# Design review: a nanobody against ImmR

The target is the HTH-type transcriptional regulator ImmR from Bacillota, possibly a single domain of it: MYKRIRDLREDRDLTQKNMGEILNCSQRIYSNYECGDVDIPTQILIKLAEFHNTSVDYLLDLTDDKRPYSRKRNSST

The starting nanobody (VHH) is: QLQLVESGGGLVQAGGSMRLSCAASRNVRSFRVGWHRQAPGKQRELVAKILFGNPDYADSVKGRFTISRDNTKNTVYLQMNSLKVEDTAVYYCAAYDFAELKEYWGQGTQVTVSS

In silico complex, binder last:
């Protein structure tokens, strides 16, 4: 269970179906990522970090610092 | 692969209202769509953005501008009320696709607010 990833999604009032639409995957696949039934692909982690404006370390509960690291140019999303 | 076309710009008196439209060439339901503006000699700045039903606004436009979308028409709107001369700029529509990590821009529409 990736509680922090779930909490970030729920704080934005988004469903798992919404996340599948954002990431171009099915709701079931996204649910498996979020609950930890399947390892999250690196590309999905990168997209989640950008979407939530945070770090991969924060998503994986390796830090309590929510702030994103400095990124290469053009992270205005 | 995605084209954005802005319309609705023009000349308006201060205190007036104007609505901008951004027509997308395909469905952008899962994209973050927003409006940016660039005044002469200034850097481009974010004005408003929307993802699903969740809008977000720059402080300088809160309470005056409203972003909305009509997914059946693949169109995002910016309703601008209580316009000020400072709002004079070229307004650009932008859409961000998180699935591909790619940003798309329109060509812009001029908004001129006269005193």
């Amino acid at each position: 269970m990736y509680k922090r990833i779930r909490d970030l999604r729920e704080d934005r009032d988004l469903t798992q179906k919404n996340m599948g639409e954002i990431l171009n995957c099915s709701q079931r696949i996204y649910s498996n990522y979020e609950c930890g039934d399947v390892d999250i692909p690196t590309q999905i982690l990168i997209k989640l970090a950008e979407f939530h404006n945070t770090s991969v370390d924060y998503l994986l509960d390796l830090t309590d610092d929510k702030r994103p690291y400095s990124r290469k140019r053009n992270s205005s999303t | 692969q995605l084209q954005l076309v802005e319309s609705g710009g023009g000349l308006v008196q201060a205190g007036g209202s104007m609505r901008l439209s951004c027509a997308a060439s395909r469905n952008v339901r899962s994209f973050r769509v927003g409006w940016h503006r660039q005044a002469p000699g200034k850097q481009r700045e974010l004005v408003a953005k929307i993802l699903f039903g969740n809008p977000d606004y720059a402080d300088s436009v809160k309470g005056r501008f409203t972003i909305s979308r009509d997914n059946t028409k693949n169109t995002v709107y910016l309703q601008m009320n209580s316009l000020k001369v400072e709002d004079t700029a070229v307004y650009y529509c932008a859409a961000y696709d998180f699935a591909e990590l790619k940003e798309y821009w329109g060509q812009g529409t001029q908004v001129t607010v006269s005193s």

The site combines the target's nonpolar Leu14, Ile22, Leu23 and Phe51 with its charged Arg12, Glu21, Lys47 and Glu50. At the start, the binder's CDR1 meets Glu21, CDR2 reaches from Arg12 to Ile22 and Phe51, and CDR3 lies against Ile22, Leu23 and the helix bearing Lys47 and Glu50. Residues are numbered sequentially along each chain, not by an antibody scheme. All structures and binding effects here come from computation, not measurement.

## 1. A99V

With A99V in CDR3, the nanobody is predicted to be a far poorer binder than the parent sequence, here the starting design. Ala99 rests against target Leu23 while its backbone hydrogen-bonds to target Ile22 and Lys47. The valine variant cannot be placed reliably, which suggests that such a close backbone approach leaves no room for a branched side chain. Alanine stays.

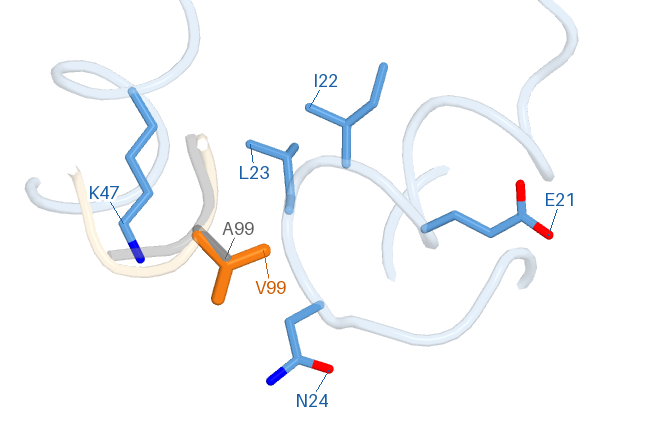
A99V laid onto the parent's pose near target Ile22, Leu23 and Lys47, with the old side chain gray, the new one orange and target residues blue. These views use one predicted model apiece and draw its polar contacts as dashes; the description keeps to bonds found in a majority of the models.

## 2. N54M

For binding to the target, N54M in CDR2 is predicted to be inconsequential. Asn54 hydrogen-bonds to the backbone of target Arg12, whereas methionine lies against target Leu14. A polar contact seems to be traded for a nonpolar one of similar worth, and the replacement is not kept.

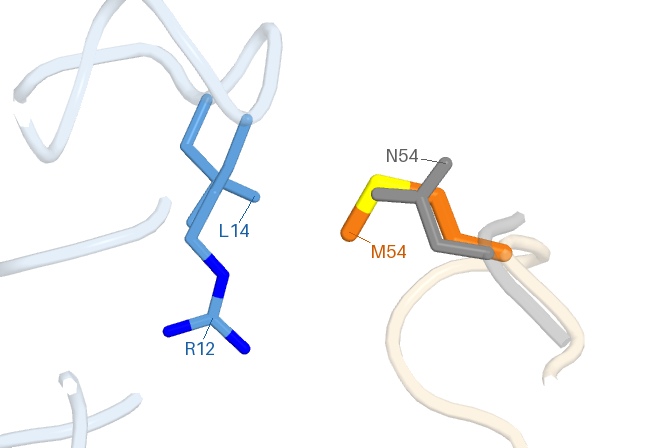
N54M beside target Arg12 and Leu14.

## 3. Y96W and E103L

Should the binder carry Y96W and E103L in CDR3, its affinity is expected to fall. Tyr96 touches and hydrogen-bonds to target Glu50, while binder Glu103 has no consistent partner on the target. The variant has no dependable pose, and the effect of the bulkier ring cannot be separated from that of the lost charge. Neither is carried forward.

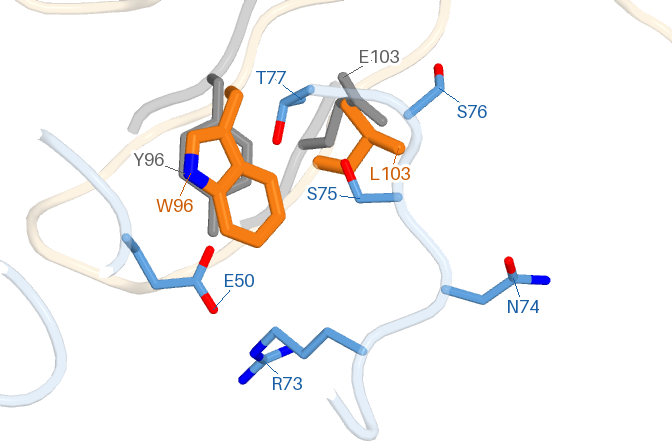
Y96W and E103L with target Glu50 and the stretch from Arg73 to Thr77.

## 4. F52Q and L101H

Judged against the parent sequence, the variant with F52Q and L101H has a far looser predicted hold. Phe52 in CDR2 covers target Leu14, Asn18 and Ile22, and Leu101 in CDR3 leans on target Lys47 and Glu50. Making both more polar plausibly weakens the packing of both loops, but no reliable pose emerges and either replacement could dominate. Both are dropped.

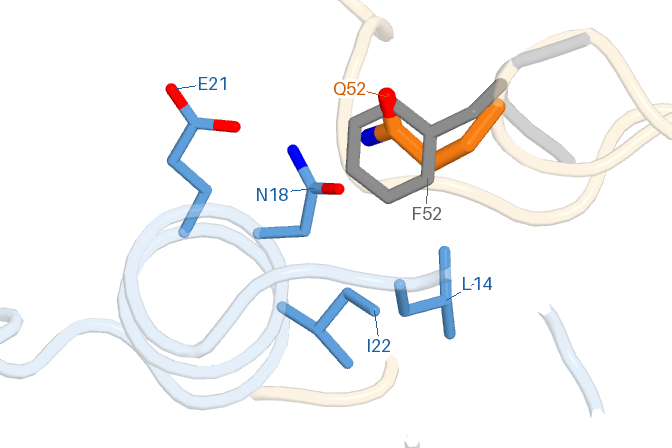
F52Q laid onto the parent's pose among target Leu14, Asn18, Glu21 and Ile22.

## 5. F98M

On this prediction, F98M would make binding weaker. Phe98 in CDR3 sits among target Ile22, Glu50, Phe51 and Thr77, linking separate parts of the chain. Methionine is also nonpolar, yet it leaves the binding geometry uncertain, perhaps because a flexible chain fills this space less firmly. Phe98 remains.

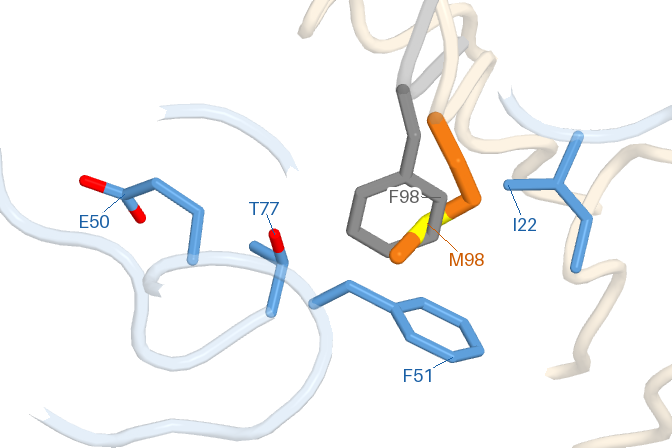
F98M with target Ile22, Glu50, Phe51 and Thr77.

## 6. R32G and N54E

The variant combining R32G and N54E is predicted to bind less tightly than the parent sequence. Arg32 in CDR1 lies near target Arg12, a like charge, and binder Asn54 bonds to that residue's backbone. The variant gives no trustworthy pose. Glycine should relieve the repulsion but may loosen the loop, and glutamate at 54 may sit poorly near target Asp11 and Asp13. Neither explanation is tested alone, and the pair is set aside.

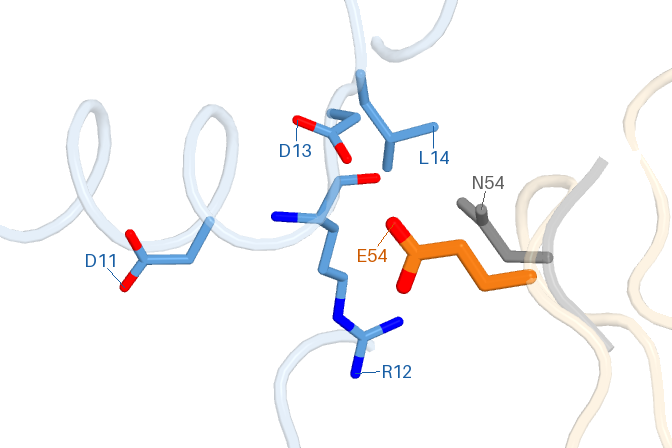
N54E laid onto the parent's pose beside target Asp11, Arg12, Asp13 and Leu14.

## 7. R32E and N54H

With R32E and N54H, the nanobody is expected to be a better binder than the parent sequence. Glu32 only grazes target Arg12 in this model, but the like-charge pairing is gone. His54 shifts the backbone hydrogen bond from target Arg12 to Asp13 and also rests against Asp13. The charge reversal, the new contact or both may account for the gain, and both replacements enter the parent sequence.

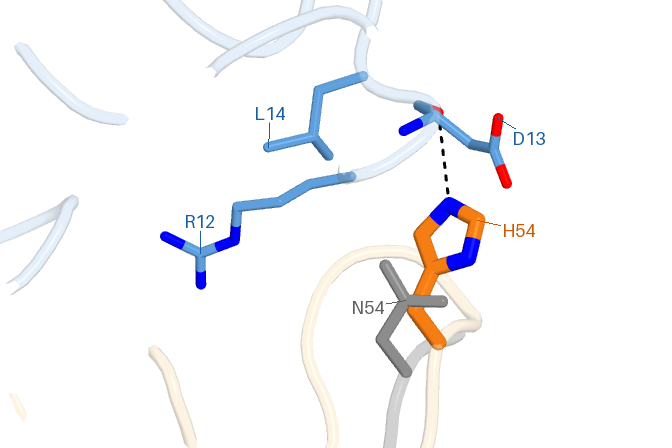
N54H beside target Arg12, Asp13 and Leu14.

## 8. A99I

For binding to the target, A99I is predicted to be very harmful. Alanine's close fit against target Ile22, Leu23 and Lys47 gives way to an uncertain pose, as it does with valine. Similar results in different parents strengthen the inference that this CDR3 position needs a small side chain. Ala99 is retained.

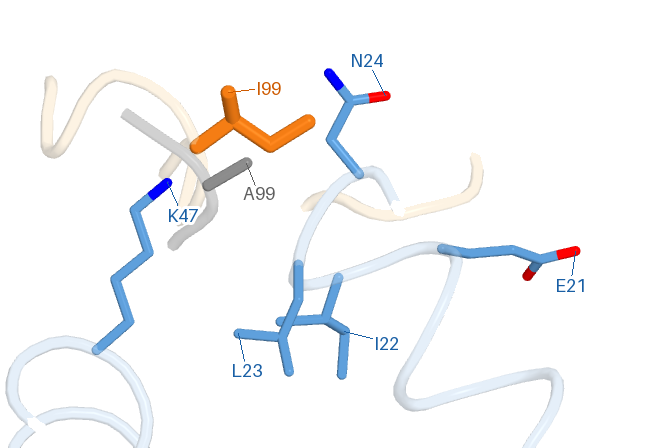
A99I with target Glu21, Ile22, Leu23, Asn24 and Lys47.

## 9. D56E

Should the binder carry D56E, its computed affinity holds about steady. Asp56 in CDR2 makes no lasting target contact, and the longer glutamate just brushes target Arg12. Elsewhere, binder Ser30 loses its hydrogen bond to the backbone of target Glu21. These shifts appear minor or offsetting, and Asp56 stays.

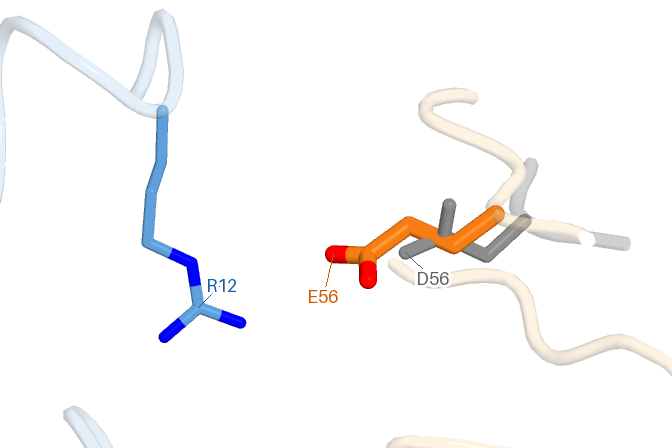
D56E near target Arg12.

## 10. S30A and F52I

Judged against the parent sequence, the variant with S30A and F52I has a modelled hold that is neither firmer nor looser. Ala30 in CDR1 still touches target Glu21 but lacks serine's hydrogen bond. Ile52 keeps phenylalanine's contacts with target Asn18 and Ile22 and gives up Leu14 and Glu21. The retained packing may be the part that matters, though the replacements could also offset each other. Neither is adopted.

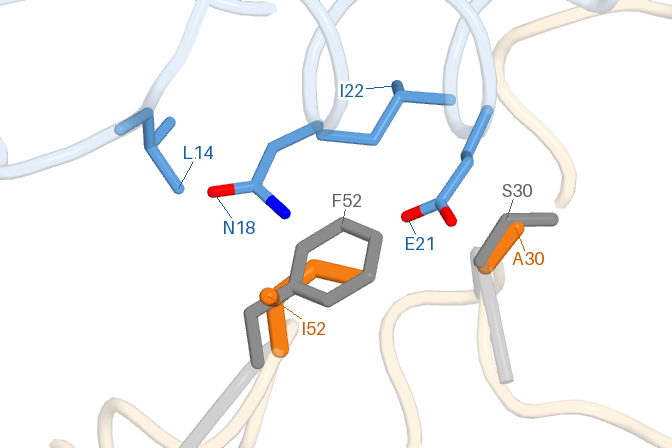
F52I and S30A with target Leu14, Asn18, Glu21 and Ile22.

## 11. L51I

On this prediction, L51I would make binding stronger. Leucine and isoleucine at this CDR2 position both contact target Ile22 and Phe51. Meanwhile, the hydrogen bonds from binder Ser30 to target Glu21 and from binder Tyr96 to target Glu50 disappear. The contacts do not explain the gain, though isoleucine's shape may suit the nonpolar patch better. L51I joins the parent sequence.

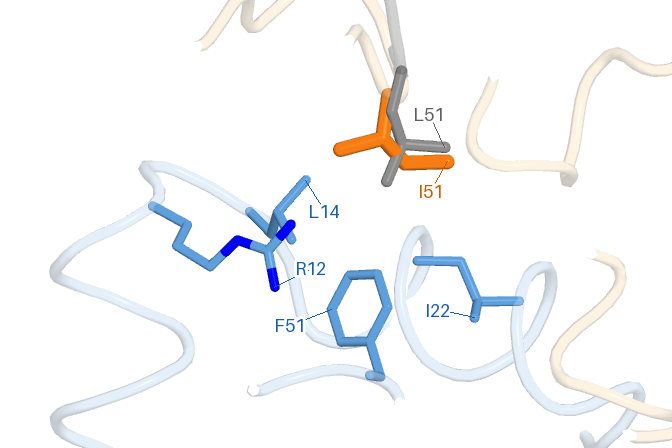
L51I with target Arg12, Leu14, Ile22 and Phe51.

## 12. L101E

Taken alone, L101E is predicted to make the nanobody bind far less tightly than the parent sequence. Leu101 lies against target Lys47 and Glu50, while glutamate keeps only Lys47. The parent's salt bridge from binder Glu32 to target Arg12 is also lost. Binder Tyr96 regains its bond and packing with target Glu50, and binder His54 now touches Arg12, but these do not compensate. A carboxylate beside Glu50 is probably a poor substitute for nonpolar packing, even with a lysine nearby. Leu101 stays.

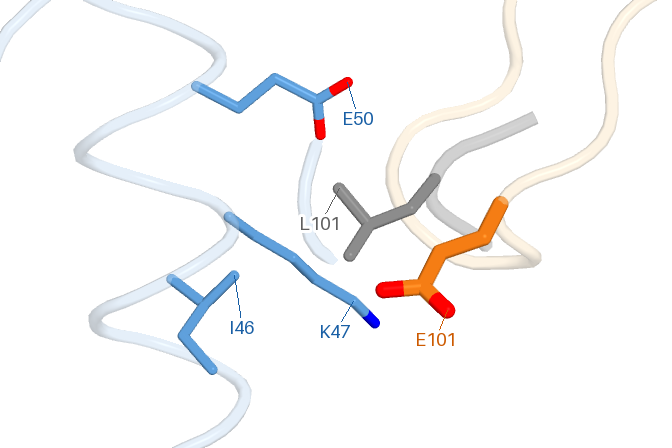
L101E beside target Ile46, Lys47 and Glu50.

## 13. Y96H

With Y96H in CDR3, the nanobody is modelled as a better binder than the parent sequence. Tyr96 makes only glancing contact with target Glu50 in this parent, and histidine does the same, so the contacts leave the gain unexplained. A smaller polar ring may be easier to accommodate beside the acidic side chain. Y96H is carried forward.

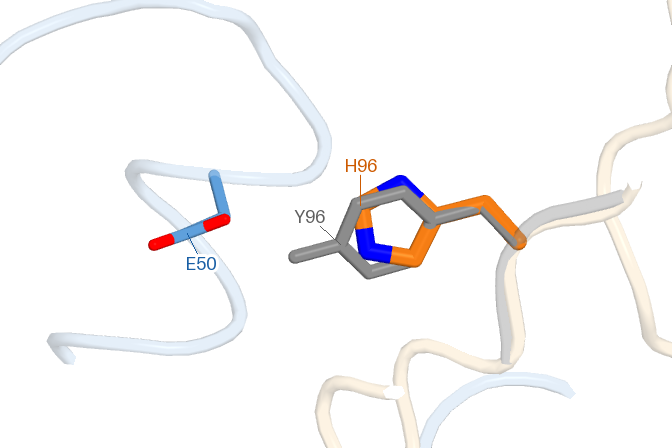
Y96H near target Glu50.

## 14. E32D

For binding to the target, E32D is computed to be severely harmful. Glu32 forms a salt bridge with target Arg12, whereas the aspartate variant has no well-defined pose. The charge is unchanged and the side chain is one methylene shorter, so reach or geometry probably matters as well as charge. Glu32 is retained.

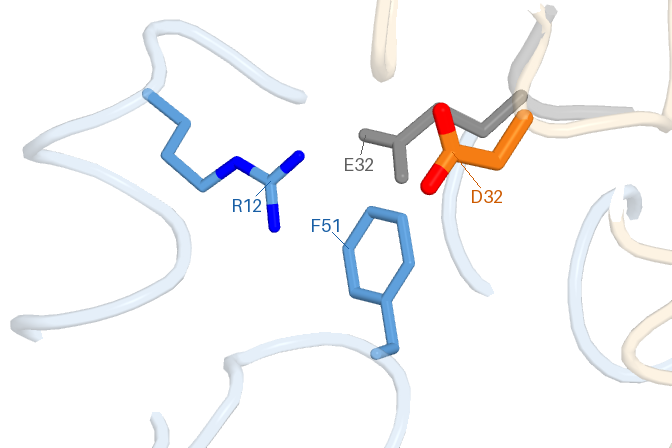
E32D laid onto the parent's pose near target Arg12 and Phe51.

## 15. H54Y and F98M

Should the binder carry H54Y and F98M, its affinity is expected to fall sharply. Tyr54 preserves histidine's hydrogen bond and packing with target Asp13 and adds Leu14. Met98 touches target Ile22, Glu50 and Phe51, just as phenylalanine does. Nothing in these contacts accounts for the loss. F98M is suspect because it is unfavorable alone in variant 5, but tyrosine may contribute too. Neither is kept.

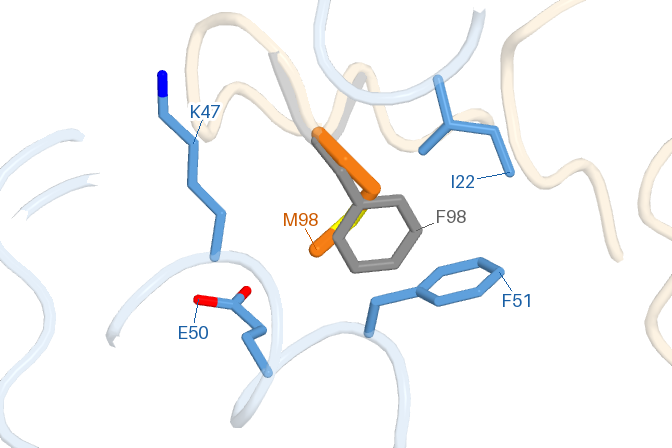
F98M with target Ile22, Lys47, Glu50 and Phe51.

## 16. F98I

Judged against the parent sequence, the F98I variant's predicted hold is about equally firm. Ile98 keeps the contacts with target Ile22, Glu50 and Phe51 and adds Lys47. An aromatic ring therefore seems dispensable, and a compact branched side chain may supply a firmness that methionine lacks. With no clear gain, Phe98 stays.

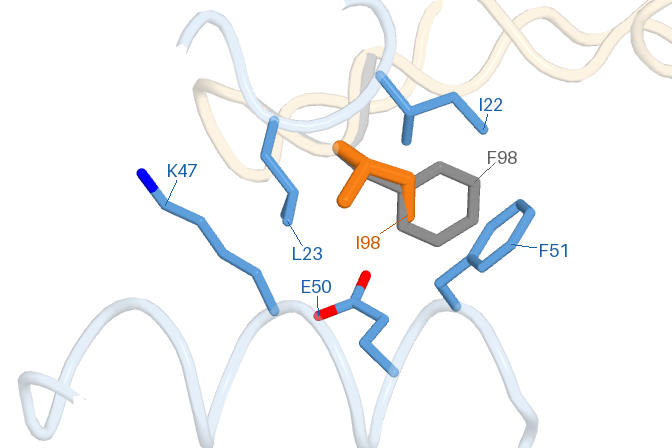
F98I with target Ile22, Leu23, Lys47, Glu50 and Phe51.

## The resulting design

The best design overall is variant 13, which carries R32E, L51I, N54H and Y96H: QLQLVESGGGLVQAGGSMRLSCAASRNVRSFEVGWHRQAPGKQRELVAKIIFGHPDYADSVKGRFTISRDNTKNTVYLQMNSLKVEDTAVYYCAAHDFAELKEYWGQGTQVTVSS

It is predicted to bind far better than the starting nanobody, and its interface is modelled with confidence.

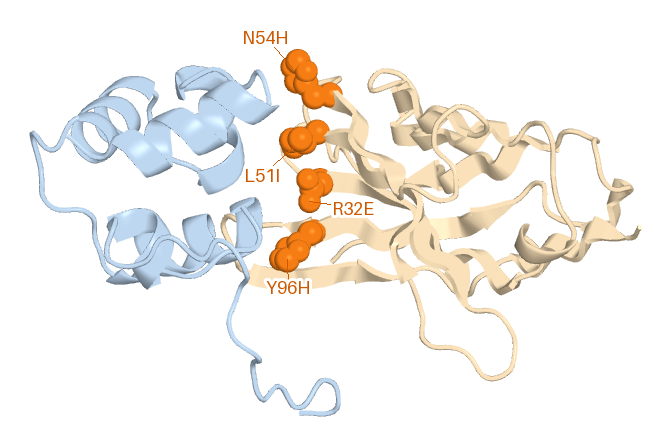
The whole final complex, with the target pale blue, the binder pale orange and the side chains changed by R32E, L51I, N54H and Y96H as orange spheres.

## What this target wants from a binder

The predictions favor a nonpolar core over target Ile22 and Phe51, supplied by binder positions 51, 52 and 98. Isoleucine is preferred to leucine at 51, and phenylalanine or isoleucine serves at 98. Phenylalanine suits 52, where isoleucine is tolerated alongside S30A. Next to this core, the models favor a small alanine at 99, whose backbone bonds to target Ile22 and Lys47, and leucine at 101 against target Lys47 and Glu50.

Around the core, they favor glutamate at 32 to reach target Arg12, together with histidine at 54 against target Asp13, and histidine at 96 near target Glu50. Binder Arg29 pairs with target Glu21 in both the starting and final models, though its importance is untested. The hydrogen bonds from binder Ser30 and Tyr96 appear expendable.

The predictions argue against branched side chains at 99, aspartate at 32, glutamate at 101 and methionine at 98. They also disfavor F52Q with L101H, Y96W with E103L, and R32G with N54E, though only as pairs. Overall, they reward side chains of suitable size, shape and reach more consistently than they reward added contacts.